Mutating a nanobody against an IrrE N-terminal-like domain-containing protein

The surface this nanobody covers is made largely of loops, together with parts of helices and a strand, and it mixes polar, charged and hydrophobic side chains. It belongs to an IrrE N-terminal-like domain-containing protein.

The target sequence, which may be one domain of that protein, is: MFDEMITKQEELIKKFKTRDPFKLCEHLKIHIFFENLGNTYGYFNTFKQAKMIHINRNILEHEQKFTCAHELKHALFDSNINTPFLSENTLISVDKIEMQANYFATRLLIEDVKKFDTHQKLLQYYGIPLEMERFIKHLRY

The starting nanobody is: QLQLVESGGGLVQAGGSMRLSCAASRNIRTYLMGWHRQAPGKQRELVAKIGGFSSEYADSVKGRFTISRDNTKNTVYLQMNSLKVEDTAVYYCAAYDGASDEYYWGQGTQVTVSS

Predicted complex (target, then binder):
Amino acid sequence: MFDEMITKQEELIKKFKTRDPFKLCEHLKIHIFFENLGNTYGYFNTFKQAKMIHINRNILEHEQKFTCAHELKHALFDSNINTPFLSENTLISVDKIEMQANYFATRLLIEDVKKFDTHQKLLQYYGIPLEMERFIKHLRY
Amino acid sequence: QLQLVESGGGLVQAGGSMRLSCAASRNIRTYLMGWHRQAPGKQRELVAKIGGFSSEYADSVKGRFTISRDNTKNTVYLQMNSLKVEDTAVYYCAAYDGASDEYYWGQGTQVTVSS
């Protein structure tokens, strides 16, 4: 589960030479839409086999980047099931599929864990929600 | 239309603290909310903005100011600590809508920091 997800992520980074989820979506022909989503940060859906990621235009740019990375995991692994909207409640979710998407996004966006003397500084630098601290110790390896 | 009303300004001694409030007439989660300020003879500048799970600050206020929100009250706050005379300005609440590329502004509240 995590092994397949991490293996795929590393393959994409190596193949396209980027960790930027927007550039990865471009290479993977996943469509990005920015729109007013109210309290929702973003969501993933398919329509006539086109993969689409919808991102709230009224959040901060690094929040849009995290949202894109989270929804990219759903686009890669969960395209045949209904996934919830990314919102404040989803960031703390213990649901397996949402935890995997949060872990995927966190791992994708962090380039260098050892550069920072606290987890909070690391997360703030990469624009990642503080709730993702629980995943950081798994990134050492 | 969205209306924003600031409150909480006034006179404070340097080193002191003050909390500004911005009451919105509609749900603030549909806008990118922030605080700007304008000192006499200067251009309006960004102070802070708040997104879904994070905030951004001007370098001059980092570590001293905190932006927050209460969605149940449609209110945004600016907690200002360790105030300096240079923080003296009219403070404006702002709401940005990316769909229309429009800003909505409050009337402003005066903050005066005395030495």
């Amino acid at each position: 589960m995590f092994d397949e997800m991490i293996t795929k992520q590393e393959e994409l980074i190596k193949k396209f030479k980027t960790r930027d989820p927007f550039k990865l979506c471009e290479h993977l022909k996943i469509h990005i839409f920015f729109e007013n989503l109210g309290n929702t940060y973003g969501y993933f859906n398919t329509f006539k086999q086109a993969k689409m990621i919808h991102i709230n235009r009224n959040i901060l740019e690094h929040e849009q980047k995290f949202t894109c990375a989270h929804e990219l995991k759903h686009a890669l692994f969960d395209s045949n099931i209904n996934t919830p909207f990314l919102s404040e409640n989803t960031l703390i979710s213990v649901d397996k599929i949402e935890m995997q998407a949060n872990y995927f996004a966190t791992r994708l966006l962090i380039e260098d864990v050892k550069k920072f003397d606290t987890h909070q500084k690391l997360l703030q630098y990469y624009g990642i929600p503080l709730e993702m601290e629980r995943f950081i110790k798994h990134l050492r390896y | 239309q969205l209306q924003l009303v600031e409150s909480g300004g006034g006179l404070v001694q340097a080193g002191g603290s003050m909390r500004l409030s911005c009451a919105a007439s509609r749900n603030i989660r549909t806008y990118l909310m922030g605080w700007h300020r304008q000192a006499p003879g200067k251009q309006r500048e960004l102070v802070a903005k708040i997104g879904g799970f994070s905030s951004e600050y001007a370098d001059s206020v980092k570590g001293r100011f905190t932006i927050s929100r209460d969605n149940t009250k449609n209110t945004v706050y600016l907690q200002m600590n360790s105030l300096k005379v240079e923080d003296t300005a009219v403070y404006y609440c702002a709401a940005y809508d990316g769909a229309s590329d429009e800003y909505y502004w409050g009337q402003g509240t005066q903050v005066t920091v005395s030495s």

All structures are computed, and computation, not measurement, decides whether a mutation strengthens, weakens or maintains binding. Numbering runs sequentially along each chain and follows no antibody scheme. Every mutation falls in one of the nanobody's three binding loops, CDR1, CDR2 and CDR3. Each mutant is made from, and compared with, the current lead, meaning the best design so far.

1. What comes of S to A at position 55 and E to Y at position 56 in CDR2, with Y to K at position 96 in CDR3? Predicted binding is stronger, and this mutant becomes the current lead. The contacts do not explain why. The nanobody's E56 rests against target L60 and H62, whereas Y56 only grazes L60. Positions 55 and 96 stay in faint contact with the target, and nanobody D97 loses a hydrogen bond to target N58.

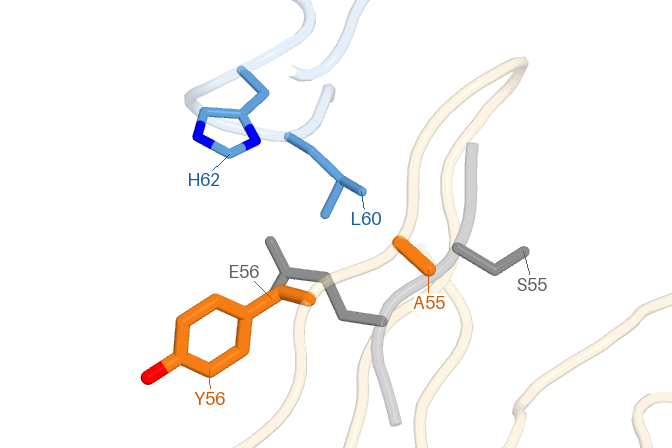
E to Y at position 56 and S to A at position 55 near target L60 and H62, with old side chains gray, new ones orange and target residues blue. Dashes in these pictures mark polar contacts in a single prediction; the text counts only contacts that most of the models share.

2. How does the design fare with R to T at position 29 in CDR1 and G to D at position 51 in CDR2? The modelled interaction gets much weaker, so neither is kept. In the current lead, R29 brushes target N39, and G51 lies just within reach of target L60 and E63. The mutant cannot be placed reliably on the target. Aspartate may crowd this spot or repel E63, but the two mutations are not separated.

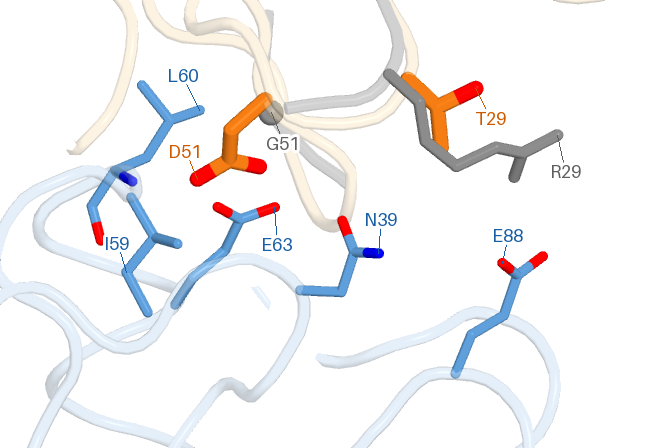
G to D at position 51 and R to T at position 29, overlaid on the earlier pose beside target N39, L60, E63 and E88.

3. What about G to K at position 52 and F to W at position 53, both in CDR2? They make predicted binding stronger and are carried forward. K52 adds packing against target Y41 and I59, which a long side chain can reach. W53, like the phenylalanine, lies against target Y41, E63, F66 and P129. It drops a contact with L91 but gains a hydrogen bond to the backbone of target G127, plausibly through the ring NH that phenylalanine lacks. Both positions keep their backbone hydrogen bonds to E63, and either mutation could account for the gain.

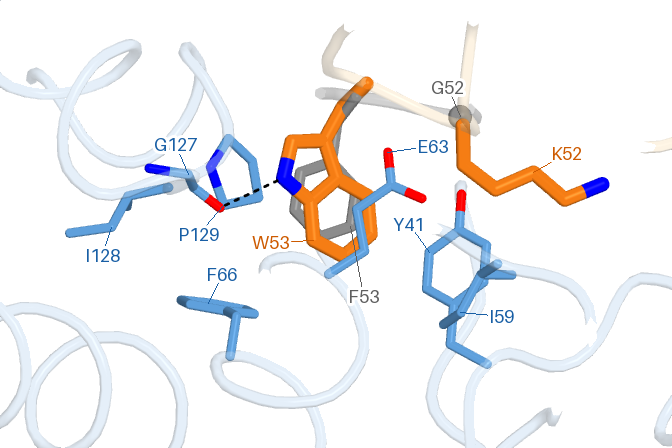
F to W at position 53 and G to K at position 52 among target Y41, I59, E63, F66, G127 and P129.

4. What does L to Y at position 32 in CDR1 do? Predicted binding is weaker, and leucine stays. L32 lightly touches target N58 and L60, while tyrosine presses against N58 and I59. Nanobody K96 gains a hydrogen bond to N58, but T30 loses its backbone bond to that residue, and K52 loses its packing on I59. The larger ring seems to make its contacts at its neighbors' expense.

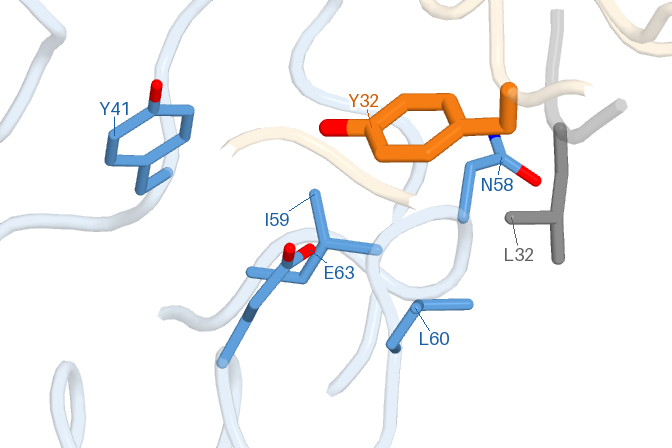
L to Y at position 32 beside target N58, I59 and L60.

5. What follows from W to Y at position 53 in CDR2 and G to L at position 98 in CDR3? Far weaker predicted binding rules the pair out. No dependable pose emerges, so only the old contacts offer clues. Tyrosine may fail to reproduce tryptophan's broad packing and its bond to target G127, or leucine may fit poorly where G98 skims target N36, R57 and N58.

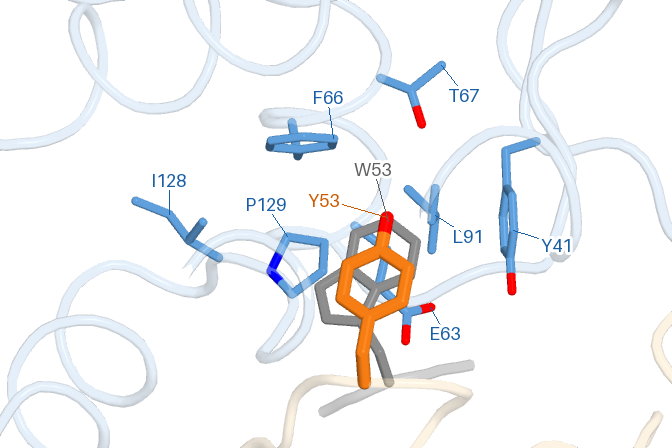
W to Y at position 53 among target Y41, E63, F66, L91 and P129.

6. And G to L at position 51 with W to H at position 53, both in CDR2? The modelled interaction becomes much weaker, leaving the current lead in place. The mutant's placement is uncertain. Leucine adds bulk near target L60 and E63, while histidine offers a smaller, more polar ring to the patch around target Y41, F66 and P129. Either could be costly.

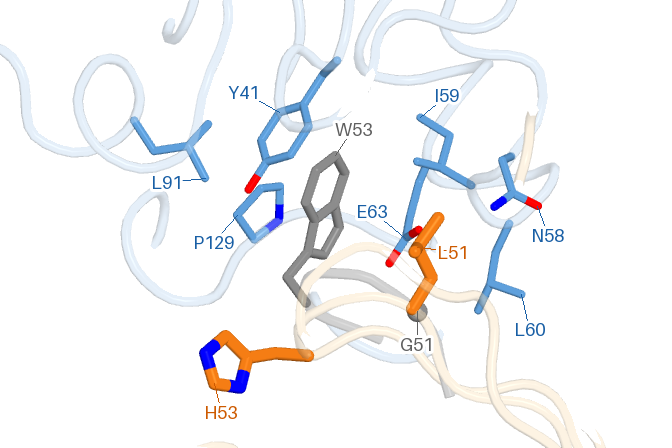
W to H at position 53 and G to L at position 51, overlaid on the earlier pose with target Y41, L60, E63 and P129.

7. What happens with G to T at position 51 alone? Predicted binding is far weaker, and glycine is retained. G51 makes only glancing contact with target L60 and E63, yet this one mutation leaves the nanobody without a credible pose. Glycine probably matters because it takes up so little room, or because it allows a CDR2 backbone shape that other residues resist.

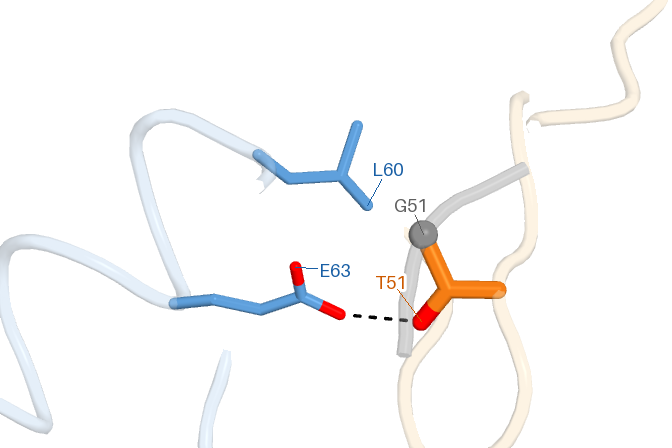
G to T at position 51 next to target L60 and E63.

8. How do L to Q at position 32 in CDR1, and S to L at position 54 and A to M at position 55 in CDR2, work together? The modelled interaction gets weaker, and all three are dropped. Q32 bonds to the backbone of target I59 and meets L60, L54 lies against target H62, E63, Q124 and G127, and the M55 backbone bonds to Q124. Nanobody K52 and Y56 gain contacts too. However, the hydrogen bond from the S54 side chain to E63 is gone, and putting hydrocarbon beside that carboxylate may outweigh the additions.

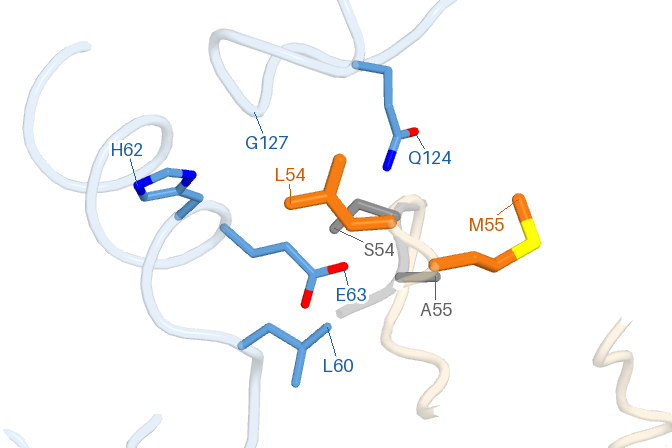
S to L at position 54 and A to M at position 55 near target H62, E63, Q124 and G127.

9. What is the effect of K to T at position 52 in CDR2 and G to K at position 98 in CDR3? Predicted binding is about the same, so the current lead stands. T52 keeps the packing on target Y41 and the backbone bond to E63 but gives up I59. K98 rests on target N58 and forms a backbone hydrogen bond with it, while nanobody T30 loses its own. Gains and losses may simply cancel.

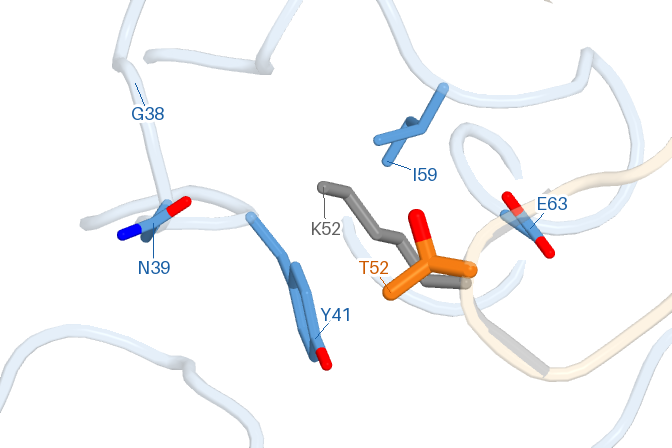
K to T at position 52 with target Y41, I59 and E63.

10. What if R to V at position 29, S to G at position 54 and A to S at position 99, one in each CDR, come together? The result is much weaker predicted binding, and none is adopted. In the current lead, R29 forms a salt bridge with target E88, and S54 hydrogen-bonds to target E63 through both backbone and side chain. V29 and G54 keep none of these bonds, and S99, like alanine, only skirts the target. Losing partners for two acidic residues is a likely cause.

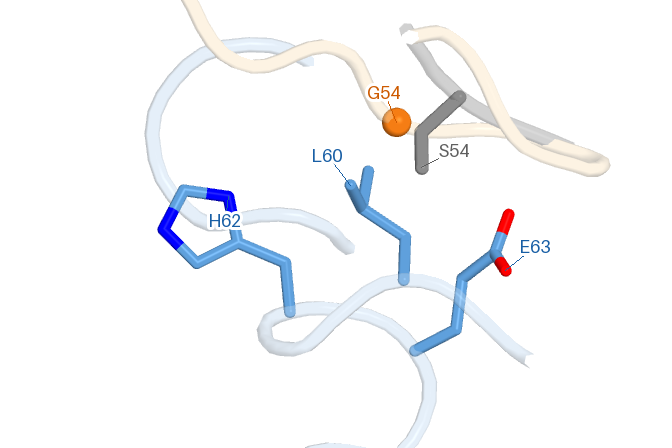
S to G at position 54 beside target L60, H62 and E63.

11. Where do G to F at position 51 in CDR2 and D to E at position 101 in CDR3 take the design? The modelled interaction gets far weaker, and both are discarded. No trustworthy pose is found. A bulky ring replacing G51 near target L60 and E63 is the likelier culprit, given the threonine result, though the longer glutamate could also upset the salt bridge from D101 to target R57.

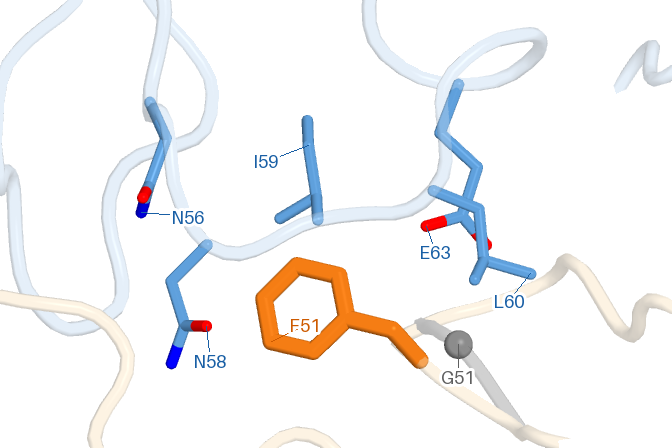
G to F at position 51, overlaid on the earlier pose near target N58, I59, L60 and E63.

12. What does D to G at position 97 in CDR3 bring? Predicted binding is stronger, and the mutation joins the current lead. Aspartate and glycine both hardly reach target N58, so the differences lie elsewhere. Nanobody T30 trades its backbone bond to N58 for packing against target G38 and N39, and L32 settles against N58. Removing the side chain may let CDR3 relax and the adjacent CDR1 sit more snugly.

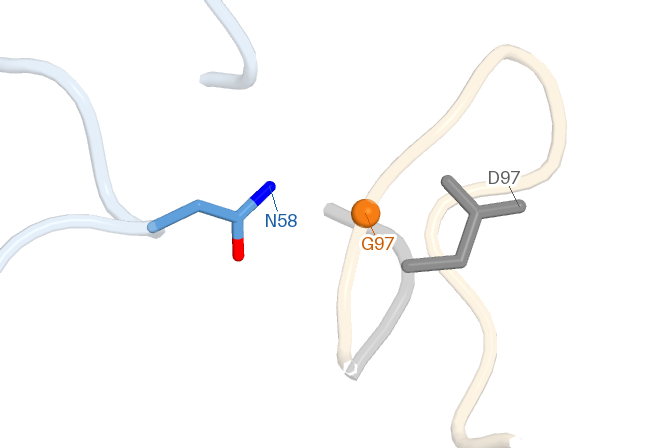
D to G at position 97 near target N58.

13. How about L to Y at position 32 in CDR1, with K to N at position 96 and D to V at position 101 in CDR3? Predicted binding turns out much weaker, and the current lead is unchanged. There, L32 lies against target N58 and L60, and K96 hydrogen-bonds to N58 despite sitting near the like-charged target R57. D101 touches target N36, bonds to N58 and pairs with R57. The mutant has no reliable pose, but valine cannot supply those polar bonds, and tyrosine at 32 is unfavorable on its own in mutant 4.

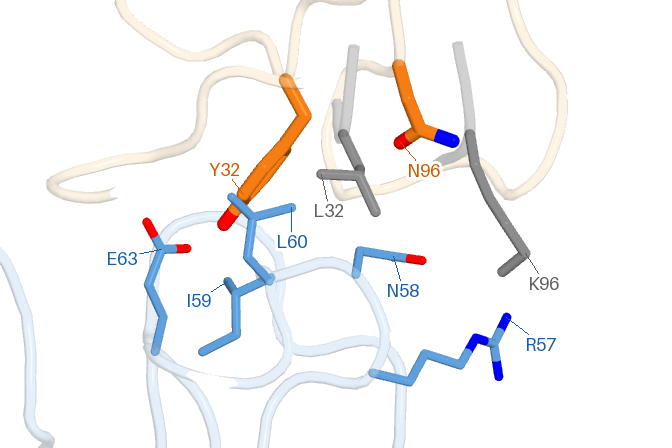
L to Y at position 32 and K to N at position 96 beside target R57, N58, I59 and L60.

14. How does S to T at position 54 in CDR2 compare? The modelled interaction is essentially unchanged, and serine stays. Threonine preserves both hydrogen bonds to target E63 and adds packing on E63 and G127, while nanobody K52 also comes against E63. The shared hydroxyl appears to matter more than the extra methyl group.

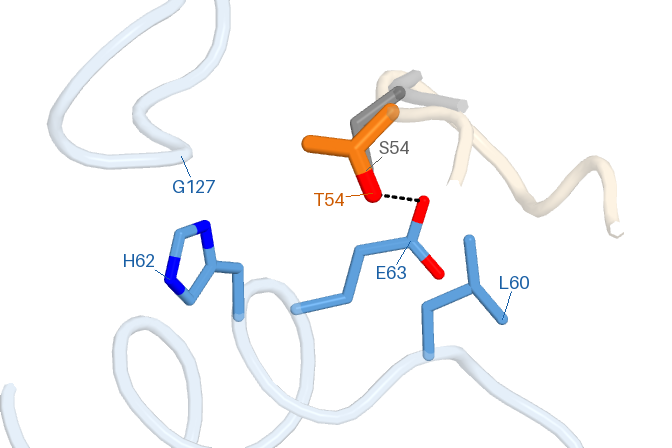
S to T at position 54 with target L60, H62, E63 and G127.

15. What results from G to S at position 51 and S to I at position 54, both in CDR2? With predicted binding far weaker, neither goes forward. The mutant cannot be positioned with confidence. Isoleucine lacks the hydroxyl that S54 offers target E63, and even a small serine may be too much at position 51, though the two effects cannot be told apart.

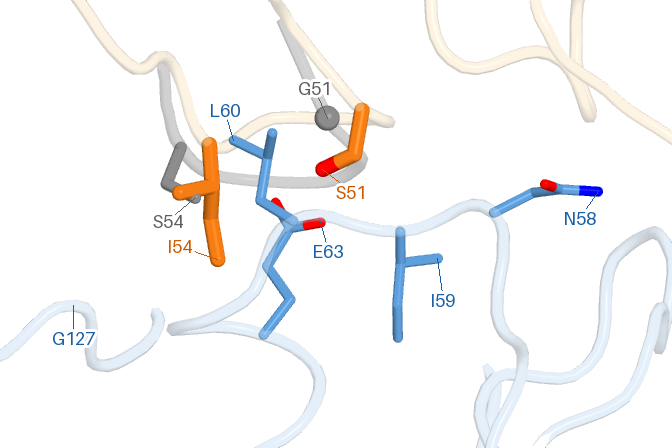
S to I at position 54 and G to S at position 51, overlaid on the earlier pose beside target L60, E63 and G127.

16. What do L to I at position 32, W to F at position 53 and E to R at position 102, one in each CDR, add up to? The modelled interaction gets weaker, and the set is left behind. I32 adds target I59 to leucine's contacts, and position 102 makes no lasting contact in either form. F53 keeps most of the aromatic packing, exchanging target L91 for I128, but loses the bond to G127. Nanobody S54 gains packing on target E63, while D101 loses it on N36. The missing G127 bond is a plausible cause, but it is not isolated.

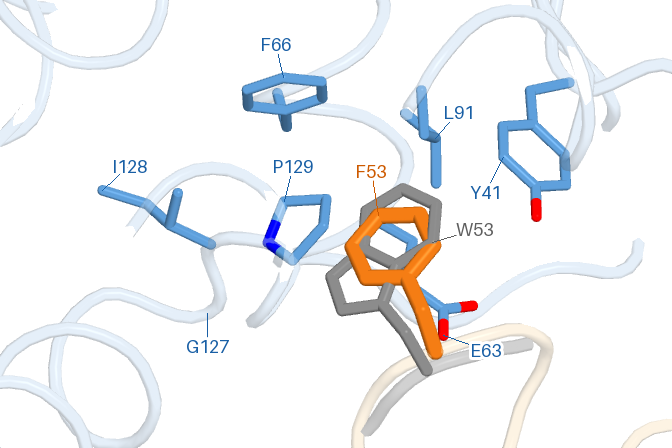
W to F at position 53 among target Y41, F66, L91, G127, I128 and P129.

The best design overall is mutant 12, whose predicted binding is far stronger than the starting nanobody's and whose interface is modelled with confidence. It carries A55, Y56 and K96 from mutant 1, K52 and W53 from mutant 3, and its own G97.

Its sequence is: QLQLVESGGGLVQAGGSMRLSCAASRNIRTYLMGWHRQAPGKQRELVAKIGKWSAYYADSVKGRFTISRDNTKNTVYLQMNSLKVEDTAVYYCAAKGGASDEYYWGQGTQVTVSS

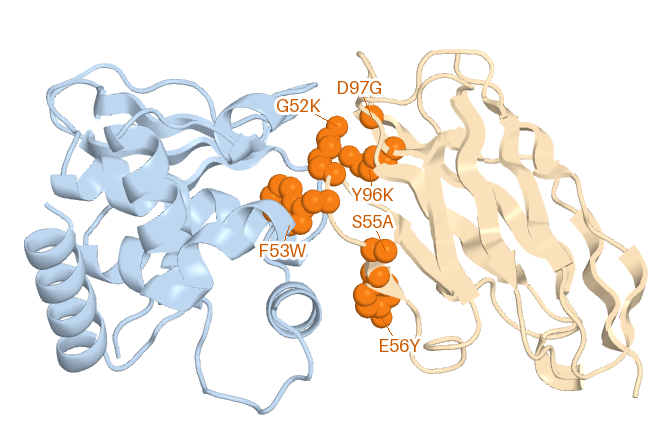
The whole final complex, with the target pale blue, the nanobody pale orange and the side chains that differ from the start as orange spheres.

Against this target, the predictions favor an interface centered on CDR2. The nanobody's backbone at positions 52 to 54 hydrogen-bonds to target E63, helped by a small hydroxyl side chain, serine or threonine, at 54. Tryptophan at 53 covers target Y41, F66, L91 and P129 and bonds to the G127 backbone. Lysine at 52 lies against target Y41 and I59, although a mutant with threonine there does about as well.

Around that center, the favored design pairs nanobody R29 with target E88 and nanobody D101 with target R57. Its K96 and D101 hydrogen-bond to target N58, its T30 meets target G38 and N39, and its L32 rests on target N58 and L60. Glycine is preferred to aspartate at position 97, apparently for indirect reasons.

Above all, the predictions argue against replacing nanobody G51, since every mutant that does so fares far worse, though only threonine is tested alone. They also disfavor tyrosine at 32 and, on the less certain evidence of combined mutations, other replacements for L32, smaller rings at 53, loss of the hydroxyl at 54, and changes to R29 or D101. Extra contacts do not in themselves bring stronger predicted binding, especially when they cost an existing hydrogen bond to target E63.